Researcher: Which surface does the binder cover? The target is a ribosomal L7Ae/L30e/S12e/Gadd45 family protein from a Candidatus Woesearchaeota archaeon, and the binder is a nanobody.

Target sequence: MSLDKLKQILKDKNKLTLGADETVKKIKQGKVQTIFIAKDCKPLTRDTLLSYKKKGDLEIFELDINSAEIGILCKKQFLISVLSC

Starting nanobody: QVQLQESGGGLVQAGGSLRLSCAASERLSSLRMMGWFRQGPGKEREFAAAIVLSIDITYYADSVKGRFTISRDNDKNTVYLQMNSLKPDDTAVYYCAAARKAPLGWEDLRSQDYYWGQGTQVTVSS

Predicted structure:
Amino acid sequence: MSLDKLKQILKDKNKLTLGADETVKKIKQGKVQTIFIAKDCKPLTRDTLLSYKKKGDLEIFELDINSAEIGILCKKQFLISVLSC
Amino acid sequence: QVQLQESGGGLVQAGGSLRLSCAASERLSSLRMMGWFRQGPGKEREFAAAIVLSIDITYYADSVKGRFTISRDNDKNTVYLQMNSLKPDDTAVYYCAAARKAPLGWEDLRSQDYYWGQGTQVTVSS
Repeated sequence: MSLDKLKQILKDKNKLTLGADETVKKIKQGKVQTIFIAKDCKPLTRDTLLSYKKKGDLEIFELDINSAEIGILCKKQFLISVLSC
Repeated sequence: QVQLQESGGGLVQAGGSLRLSCAASERLSSLRMMGWFRQGPGKEREFAAAIVLSIDITYYADSVKGRFTISRDNDKNTVYLQMNSLKPDDTAVYYCAAARKAPLGWEDLRSQDYYWGQGTQVTVSS
């Protein structure tokens, strides 16, 4: 379900932000509506992102796949624990 | 820990087809990847095909792309390798492999630790 949404976004768009640091920067700019978090995302990173949900209209999906699998889906050769758009 | 049991090997003429099966001793949902390696006479074991089970992404070596298709049946805890248009160069022992980690790229795919099956012989005659 949430994985299906990520797959659709990858199919339709090439506008995903990769990584937690860039996602936080874009949240502060008001440029993020949707966040995907890997199952193995570090707790501090995950809790930080969840704290922004309380303050705004962010939609946050905690995926049941690991950061390696997200990297594969994005056709990258590195781990990706956070994606946003 | 996971046991892998291959079947479906045999002798076939060039141009023919075979379907290999690999049954796992546990549910496929507990694994991240399954695939097939092969070792021809006097050659090193080489990657043939794989599926990343959690996301349904498949990989094929260039030598088999377009001729081989990997698939799975979750109810039977089984992964298949459909081999079409077989050539004498496809003669090898085919090993099923499974992993609990998804590979980050082709290097991981070829070199990460796997659980291995015992292998099944495929012989393609001219």

Modeller: The site takes in a target helix carrying Ala68, Glu69, Ile72 and Leu73, along with nearby loops and part of the N-terminal helix. Nothing is measured in a lab: the structures and the effect of every swap are computed. Numbering is sequential along each chain, rather than following an antibody scheme.

Researcher: What does Ser54Arg do, in the nanobody's CDR2?

Modeller: Ser54 has no contacts to assign, because the starting design cannot be placed reliably on the target. The mutant is a better predicted binder and becomes the working design. Arg54 lies against the target's Glu69, so a long, positive side chain probably helps the loop settle on an acidic patch.

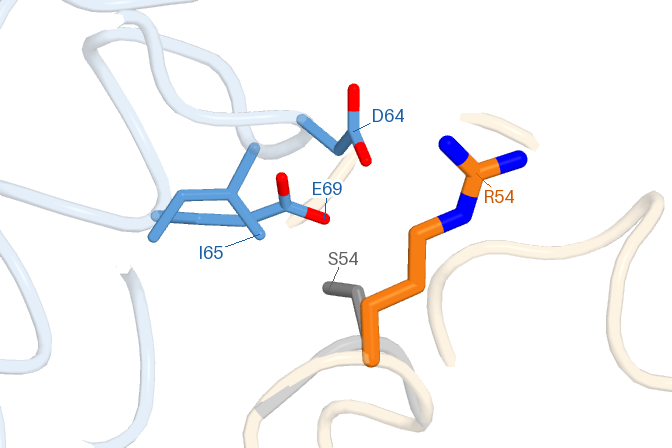
Ser54Arg near target Asp64, Ile65 and Glu69, with the old side chain gray, the new one orange and target residues blue. Here and below, any dashes link polar atoms that lie close in one sampled model; the text goes by what most predictions agree on, which may be fewer bonds.

Researcher: And Leu104Phe, in CDR3?

Modeller: Leu104 nestles against Phe78 and Leu79 in a target loop. With phenylalanine, the nanobody is a much poorer predicted binder, and we keep leucine. The mutant has no dependable placement. Both residues are hydrophobic, so shape is the likely problem: a rigid ring may not fit where the branched chain does.

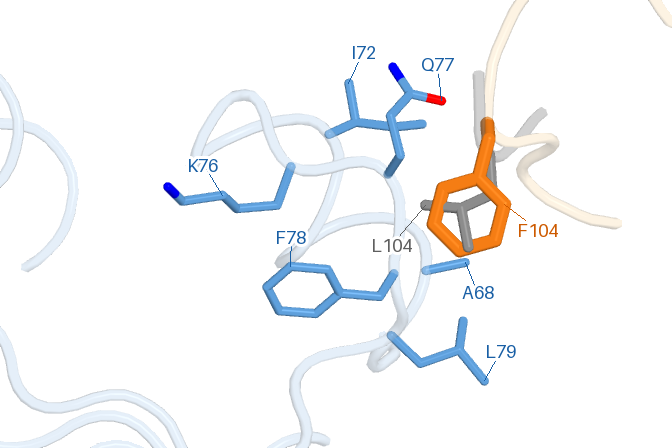
Leu104Phe with target Ala68, Ile72, Phe78 and Leu79.

Researcher: What about Ala102Leu, in the same loop?

Modeller: Ala102 rests on the target's Glu69. This mutant is a far poorer predicted binder than the working design, and its position on the target becomes uncertain. Alanine's methyl group may already fill the space between loop and helix.

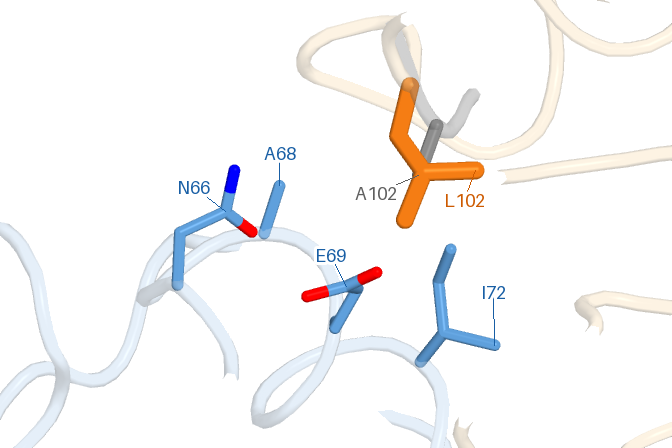
Ala102Leu beside target Asn66, Ala68, Glu69 and Ile72.

Researcher: How does Arg32Glu fare, in CDR1?

Modeller: Arg32 lies along the target's Glu69 and forms a salt bridge with it. Reversing the charge gives a much poorer predicted binder, so arginine stays. No convincing complex emerges, plausibly because an attractive pair has become two carboxylates that repel.

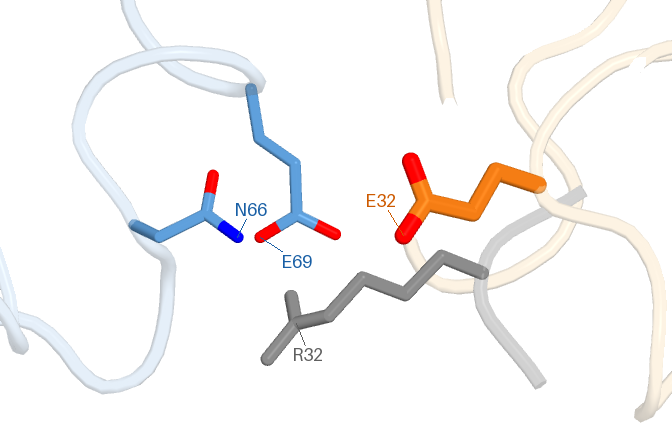
Arg32Glu with target Asn66 and Glu69.

Researcher: What happens with Val52Arg, in CDR2?

Modeller: Val52 makes a hydrophobic contact with the target's Ile72. The mutant is a poorer predicted binder and is set aside. It cannot be placed with any assurance. A charged group pays to shed its water, and isoleucine presumably offers nothing in return.

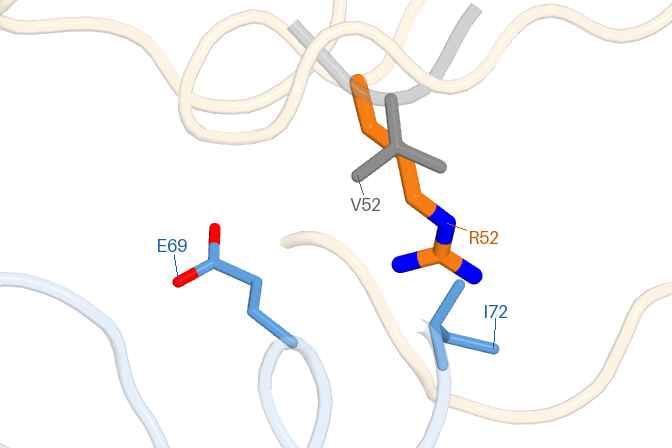
Val52Arg next to target Glu69 and Ile72.

Researcher: And Tyr59Phe, further along CDR2?

Modeller: Tyr59 only grazes the target's Ile72. The mutant is a comparable predicted binder, so the working design is unchanged. Without the hydroxyl, the ring makes fuller contact with Ile72, though apparently too little is gained to matter.

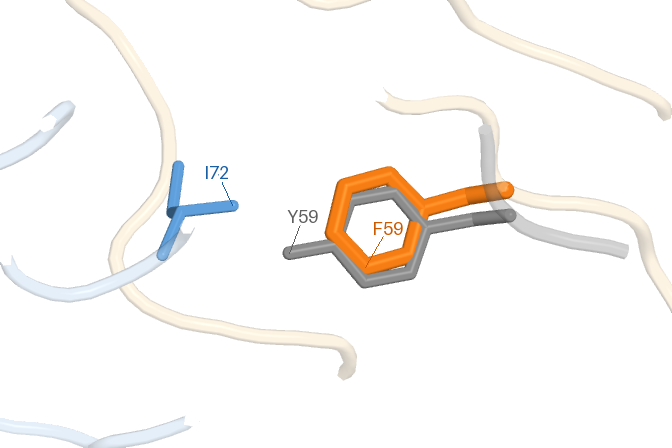
Tyr59Phe beside target Ile72.

Researcher: What does Pro103Glu do, in CDR3?

Modeller: Pro103 just brushes the target's Ile72. Glutamate makes a better predicted binder, and the swap is carried forward. Glu103 itself only skims the target's Ala68, but contacts shift elsewhere. Arg54 leaves Glu69 for a salt bridge with the target's Asp64, the binder's Ile55 meets Leu3, and Arg32 comes near the target's Lys39, another positive charge. Removing proline's backbone constraint may let the nanobody reseat itself.

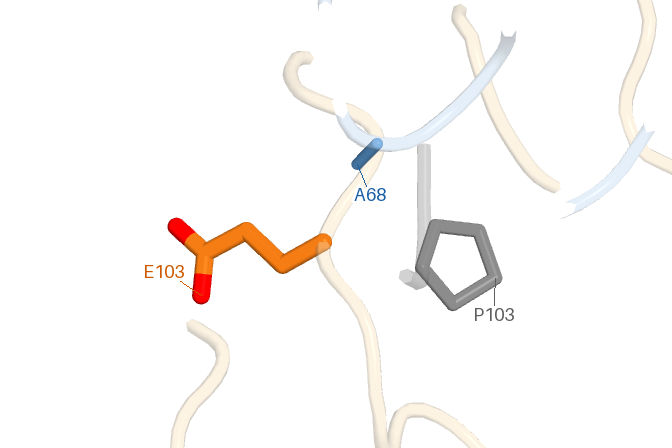
Pro103Glu near target Ala68, with the old binder laid onto the new pose.

Researcher: What about the pair Tyr59Phe/Lys101Glu?

Modeller: In the working design, neither Tyr59 nor CDR3's Lys101 keeps a lasting contact with the target. The double mutant is a better predicted binder, and both swaps are kept. Phe59 leans on the target's Ile72, Glu101 forms a salt bridge with Lys39, and Arg32 gains one with Asp64. Meanwhile, Val52 loosens from Ile72, and Ile55 loses the target's Leu3 and a backbone hydrogen bond to Lys7. The new charge pairing is a plausible cause, since Tyr59Phe alone changes little in an earlier design, but this mutant cannot separate the swaps.

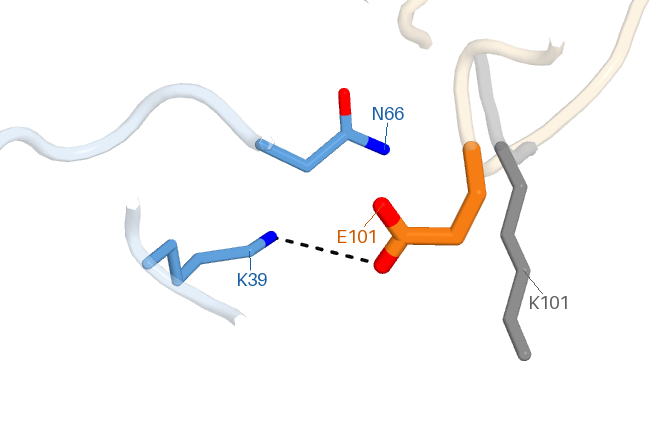
Lys101Glu with target Lys39 and Asn66.

Researcher: How does Val52Phe compare?

Modeller: Val52 now has only glancing contact with the target's Glu69 and Ile72. This mutant is a better predicted binder and takes over as the working design. Phe52 sits against Ile72, and Ile55 regains its hydrogen bond to Lys7, although the binder's Ile57 and Leu104 slip off Ile72. Taken with the arginine result, this suggests that position 52 favors nonpolar bulk that can reach the helix.

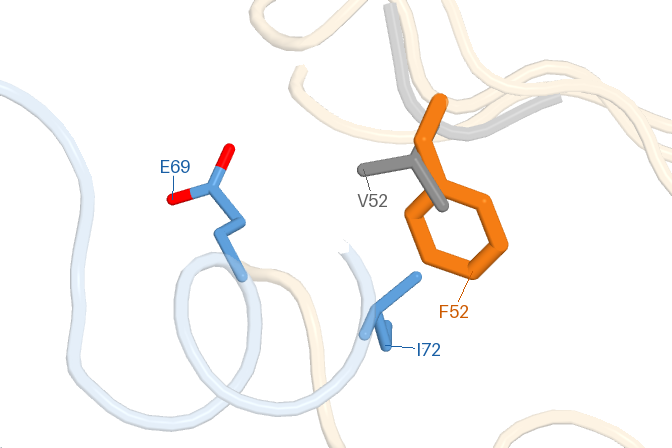
Val52Phe with target Glu69 and Ile72.

Researcher: And Gln112Ile, later in CDR3?

Modeller: Gln112 makes no consistent contact with the target. The swap yields a better predicted binder, so it joins the working design. Ile112 stays off the target too. Elsewhere, Arg32 forms a salt bridge with Glu69, Ile57 and Leu104 return to Ile72, and Ile55 lets go of Lys7. An effect on the shape of CDR3 is possible, but no direct contact explains the gain.

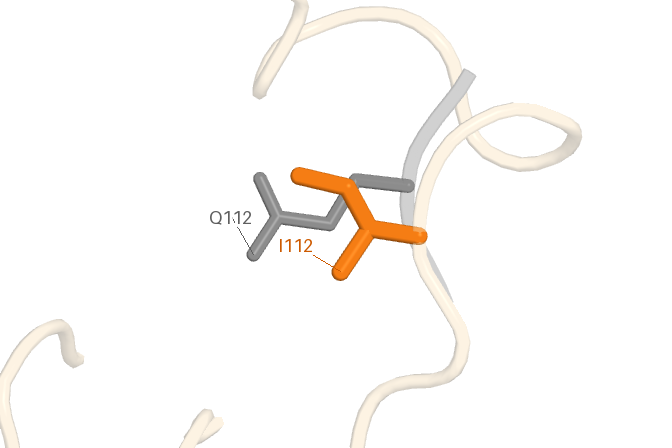
Gln112Ile, with no target residue close enough to be drawn.

Researcher: What does Arg32Tyr do?

Modeller: Arg32 lies against the target's Glu69 in a salt bridge, while sitting near the similarly charged Lys39. The mutant is a much poorer predicted binder and is dropped. Tyr32 contacts Glu69 and Ile72 but has no charge to pair. Arg54 takes up a salt bridge with Glu69, nearing Lys39 and leaving the target's Ile65, while Glu101 loses its bridge to Lys39. As with Arg32Glu, the missing positive charge seems to be the cost.

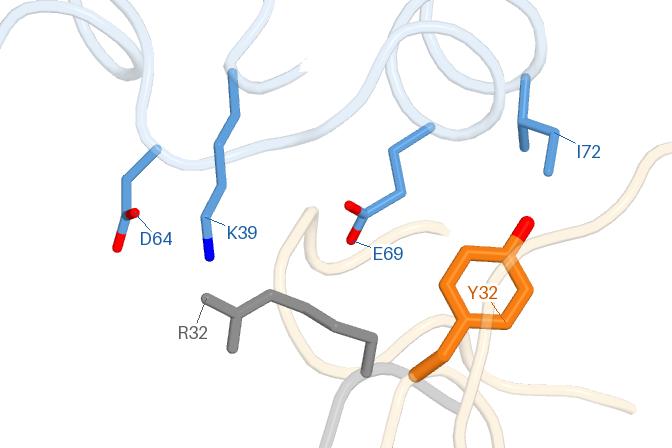
Arg32Tyr among target Lys39, Asp64, Glu69 and Ile72.

Researcher: What about Trp106Asn, in CDR3?

Modeller: Trp106 rests against the target's Ile72. Asparagine leaves a far poorer predicted binder, so tryptophan remains. The mutant finds no reliable position on the target. A small polar amide probably cannot replace the indole's broad surface, which may also support the loop.

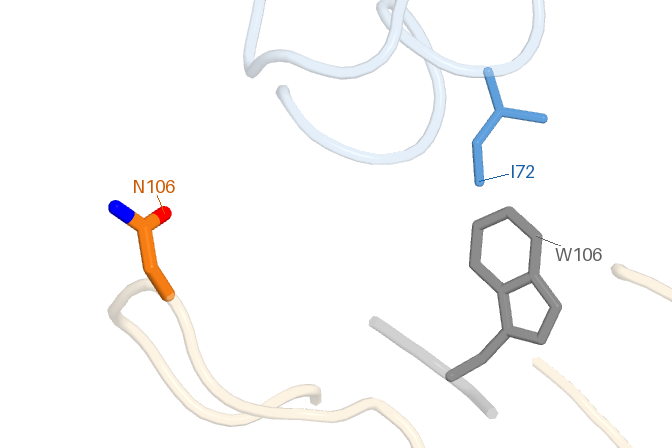
Trp106Asn near target Ile72, with the mutant laid onto the earlier design's pose.

Researcher: And Ala102Gln?

Modeller: Ala102 touches the target's Glu69, and its backbone hydrogen-bonds to Asn66. The mutant is a much poorer predicted binder, and we keep alanine. Gln102 makes only faint contact with Asn66, Ala68, Glu69 and Ile72. Glu101 loses its salt bridge, and Leu104 lifts away from Ala68 and Ile72. As with leucine, the longer side chain likely pushes CDR3 off the helix.

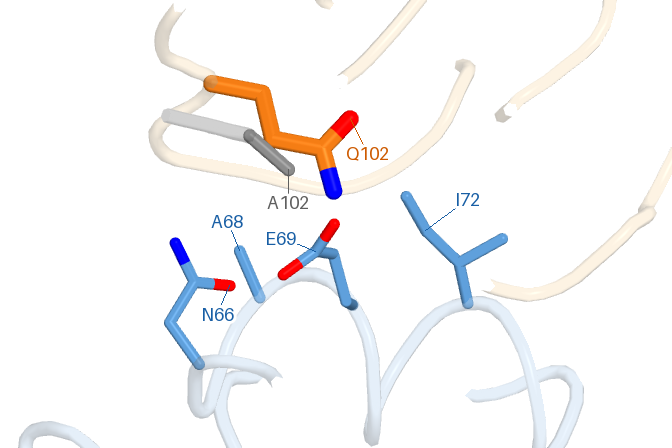
Ala102Gln beside target Asn66, Ala68, Glu69 and Ile72.

Researcher: How does Leu109Val fare, also in CDR3?

Modeller: Leu109 has no persistent contact with the target. As a predicted binder the mutant is about equal, and the working design keeps leucine. Val109 does not engage the target either, which may be why a modest trim is tolerated.

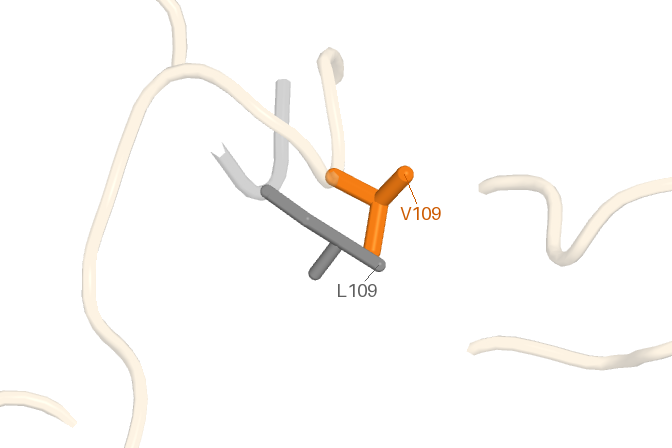
Leu109Val, with no target residue near enough to be shown.

Researcher: What happens with Arg32Tyr/Glu103Met?

Modeller: Arg32 pairs with the target's Glu69 near Lys39, and Glu103 skims Ala68. Together the swaps give a far poorer predicted binder, and neither is kept. Tyr32 lies on Glu69, while Met103 only brushes Ala68 and Ile72. Arg54 abandons the target's Asp64 and Ile65 for a salt bridge with Glu69. Arg32Tyr alone already causes a large drop, so methionine does not rescue it, and its own effect is unclear.

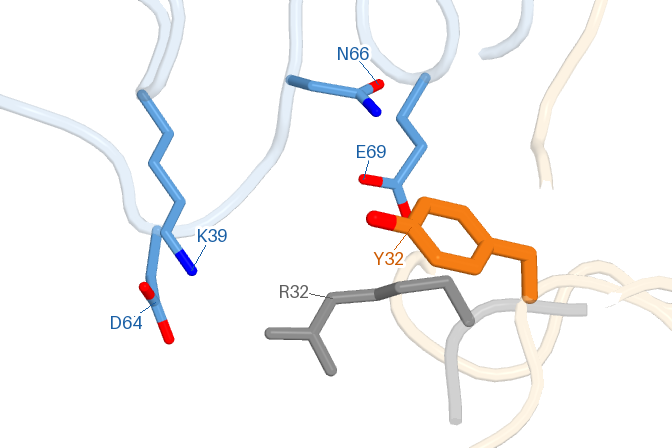
Arg32Tyr in the double mutant, with target Lys39, Asp64, Asn66 and Glu69.

Researcher: What about Glu101Asn?

Modeller: Glu101 forms a salt bridge with the target's Lys39, though it also sits near the negative Glu69. The mutant is a much poorer predicted binder, so glutamate stays. Asn101 holds no regular contact, Arg54 loses Ile65, and Ile57 and Leu104 lose Ile72. Shorter and uncharged, asparagine probably removes a tether that steadies the wider interface.

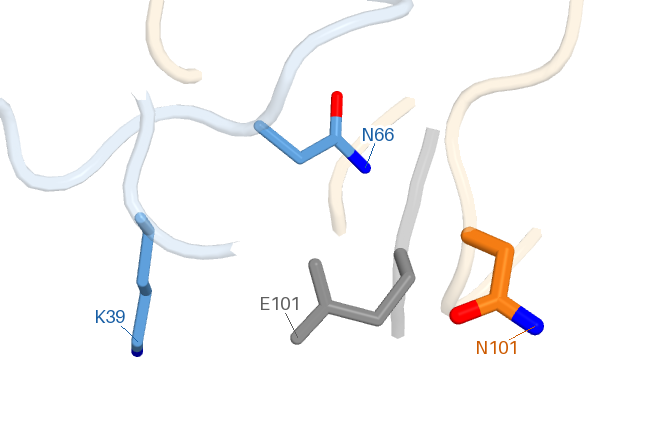
Glu101Asn with target Lys39 and Asn66.

Researcher: And Ala102Val?

Modeller: Ala102 has its contact with the target's Glu69 and its backbone hydrogen bond to Asn66. Valine makes a far poorer predicted binder and is not adopted. Val102 only grazes Asn66 and Ala68. Trp106 picks up the target's Gln77, but Glu101 parts from Lys39 and Leu104 from Ile72. Leucine, glutamine and valine differ in shape and polarity, so their extra size is the likely common cause.

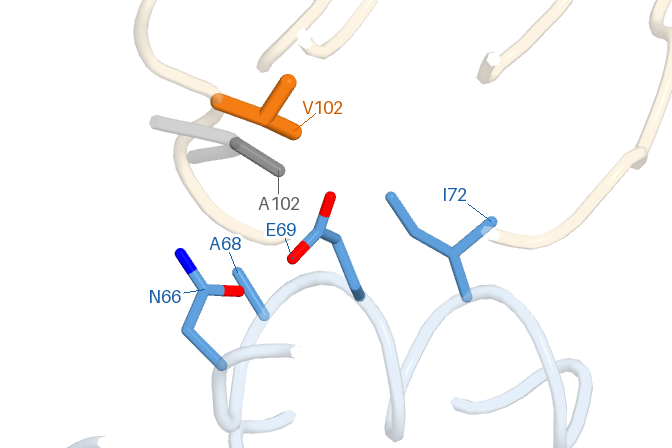
Ala102Val next to target Asn66, Ala68, Glu69 and Ile72.

Researcher: What does Glu101Arg do?

Modeller: Glu101 pairs with the target's Lys39 and lies near Glu69. The mutant is an equivalent predicted binder, leaving the working design as it is. Arg101 forms a salt bridge with the target's Asp40 instead, and Ile55 gains the hydrogen bond to Lys7. Either charge seems to serve if it reaches a partner, which neither asparagine nor the original lysine does steadily.

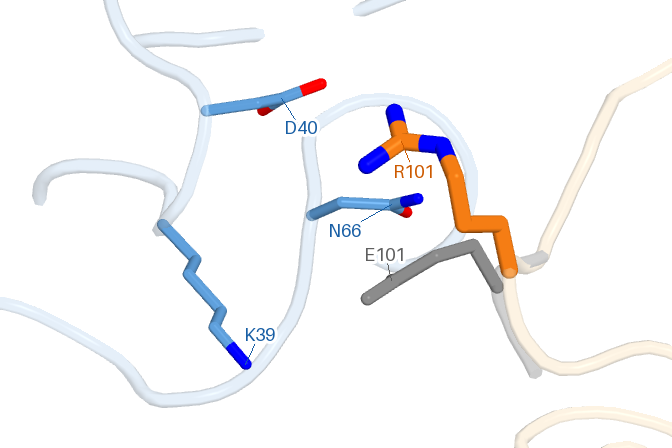
Glu101Arg with target Lys39, Asp40 and Asn66.

Researcher: Which design comes out best overall?

Modeller: The one carrying Val52Phe/Ser54Arg/Tyr59Phe/Lys101Glu/Pro103Glu/Gln112Ile. It is a far better predicted binder than the start, with a confidently modelled interface.

Final nanobody: QVQLQESGGGLVQAGGSLRLSCAASERLSSLRMMGWFRQGPGKEREFAAAIFLRIDITFYADSVKGRFTISRDNDKNTVYLQMNSLKPDDTAVYYCAAAREAELGWEDLRSIDYYWGQGTQVTVSS

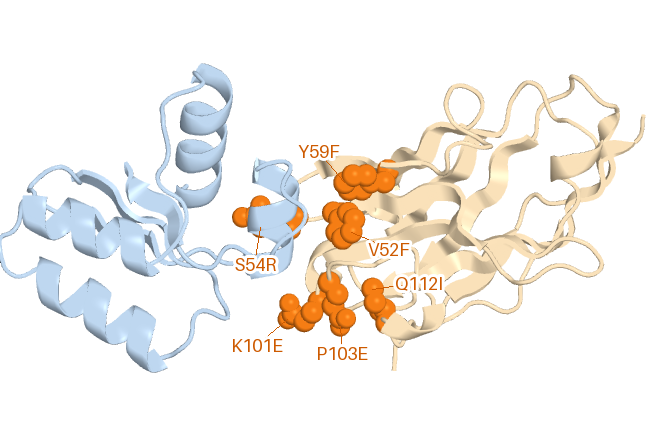
The whole final complex, with the target pale blue, the binder pale orange and side chains that differ from the start as orange spheres.

Researcher: So what does this target want from a binder?

Modeller: The predictions favor hydrophobic cover for the target's Ile72, supplied by the binder's Phe52, Ile55, Ile57, Phe59, Leu104 and Trp106. Ile55 and Ile57 extend that cover to Leu73, and Leu104 reaches Phe78 and Leu79.

Around this patch, they favor paired charges: the binder's Arg32 with the target's Glu69, Arg54 with Asp64, and either Glu101 with Lys39 or Arg101 with Asp40. Position 102 does best as alanine, small enough for its backbone to reach the target's Asn66. Glu103 and Ile112 are also favored, apparently for indirect reasons.

The predictions argue against enlarging position 102, removing the positive charge at 32, putting arginine at 52 or phenylalanine at 104, and replacing either Glu101 or Trp106 with a short, neutral amide.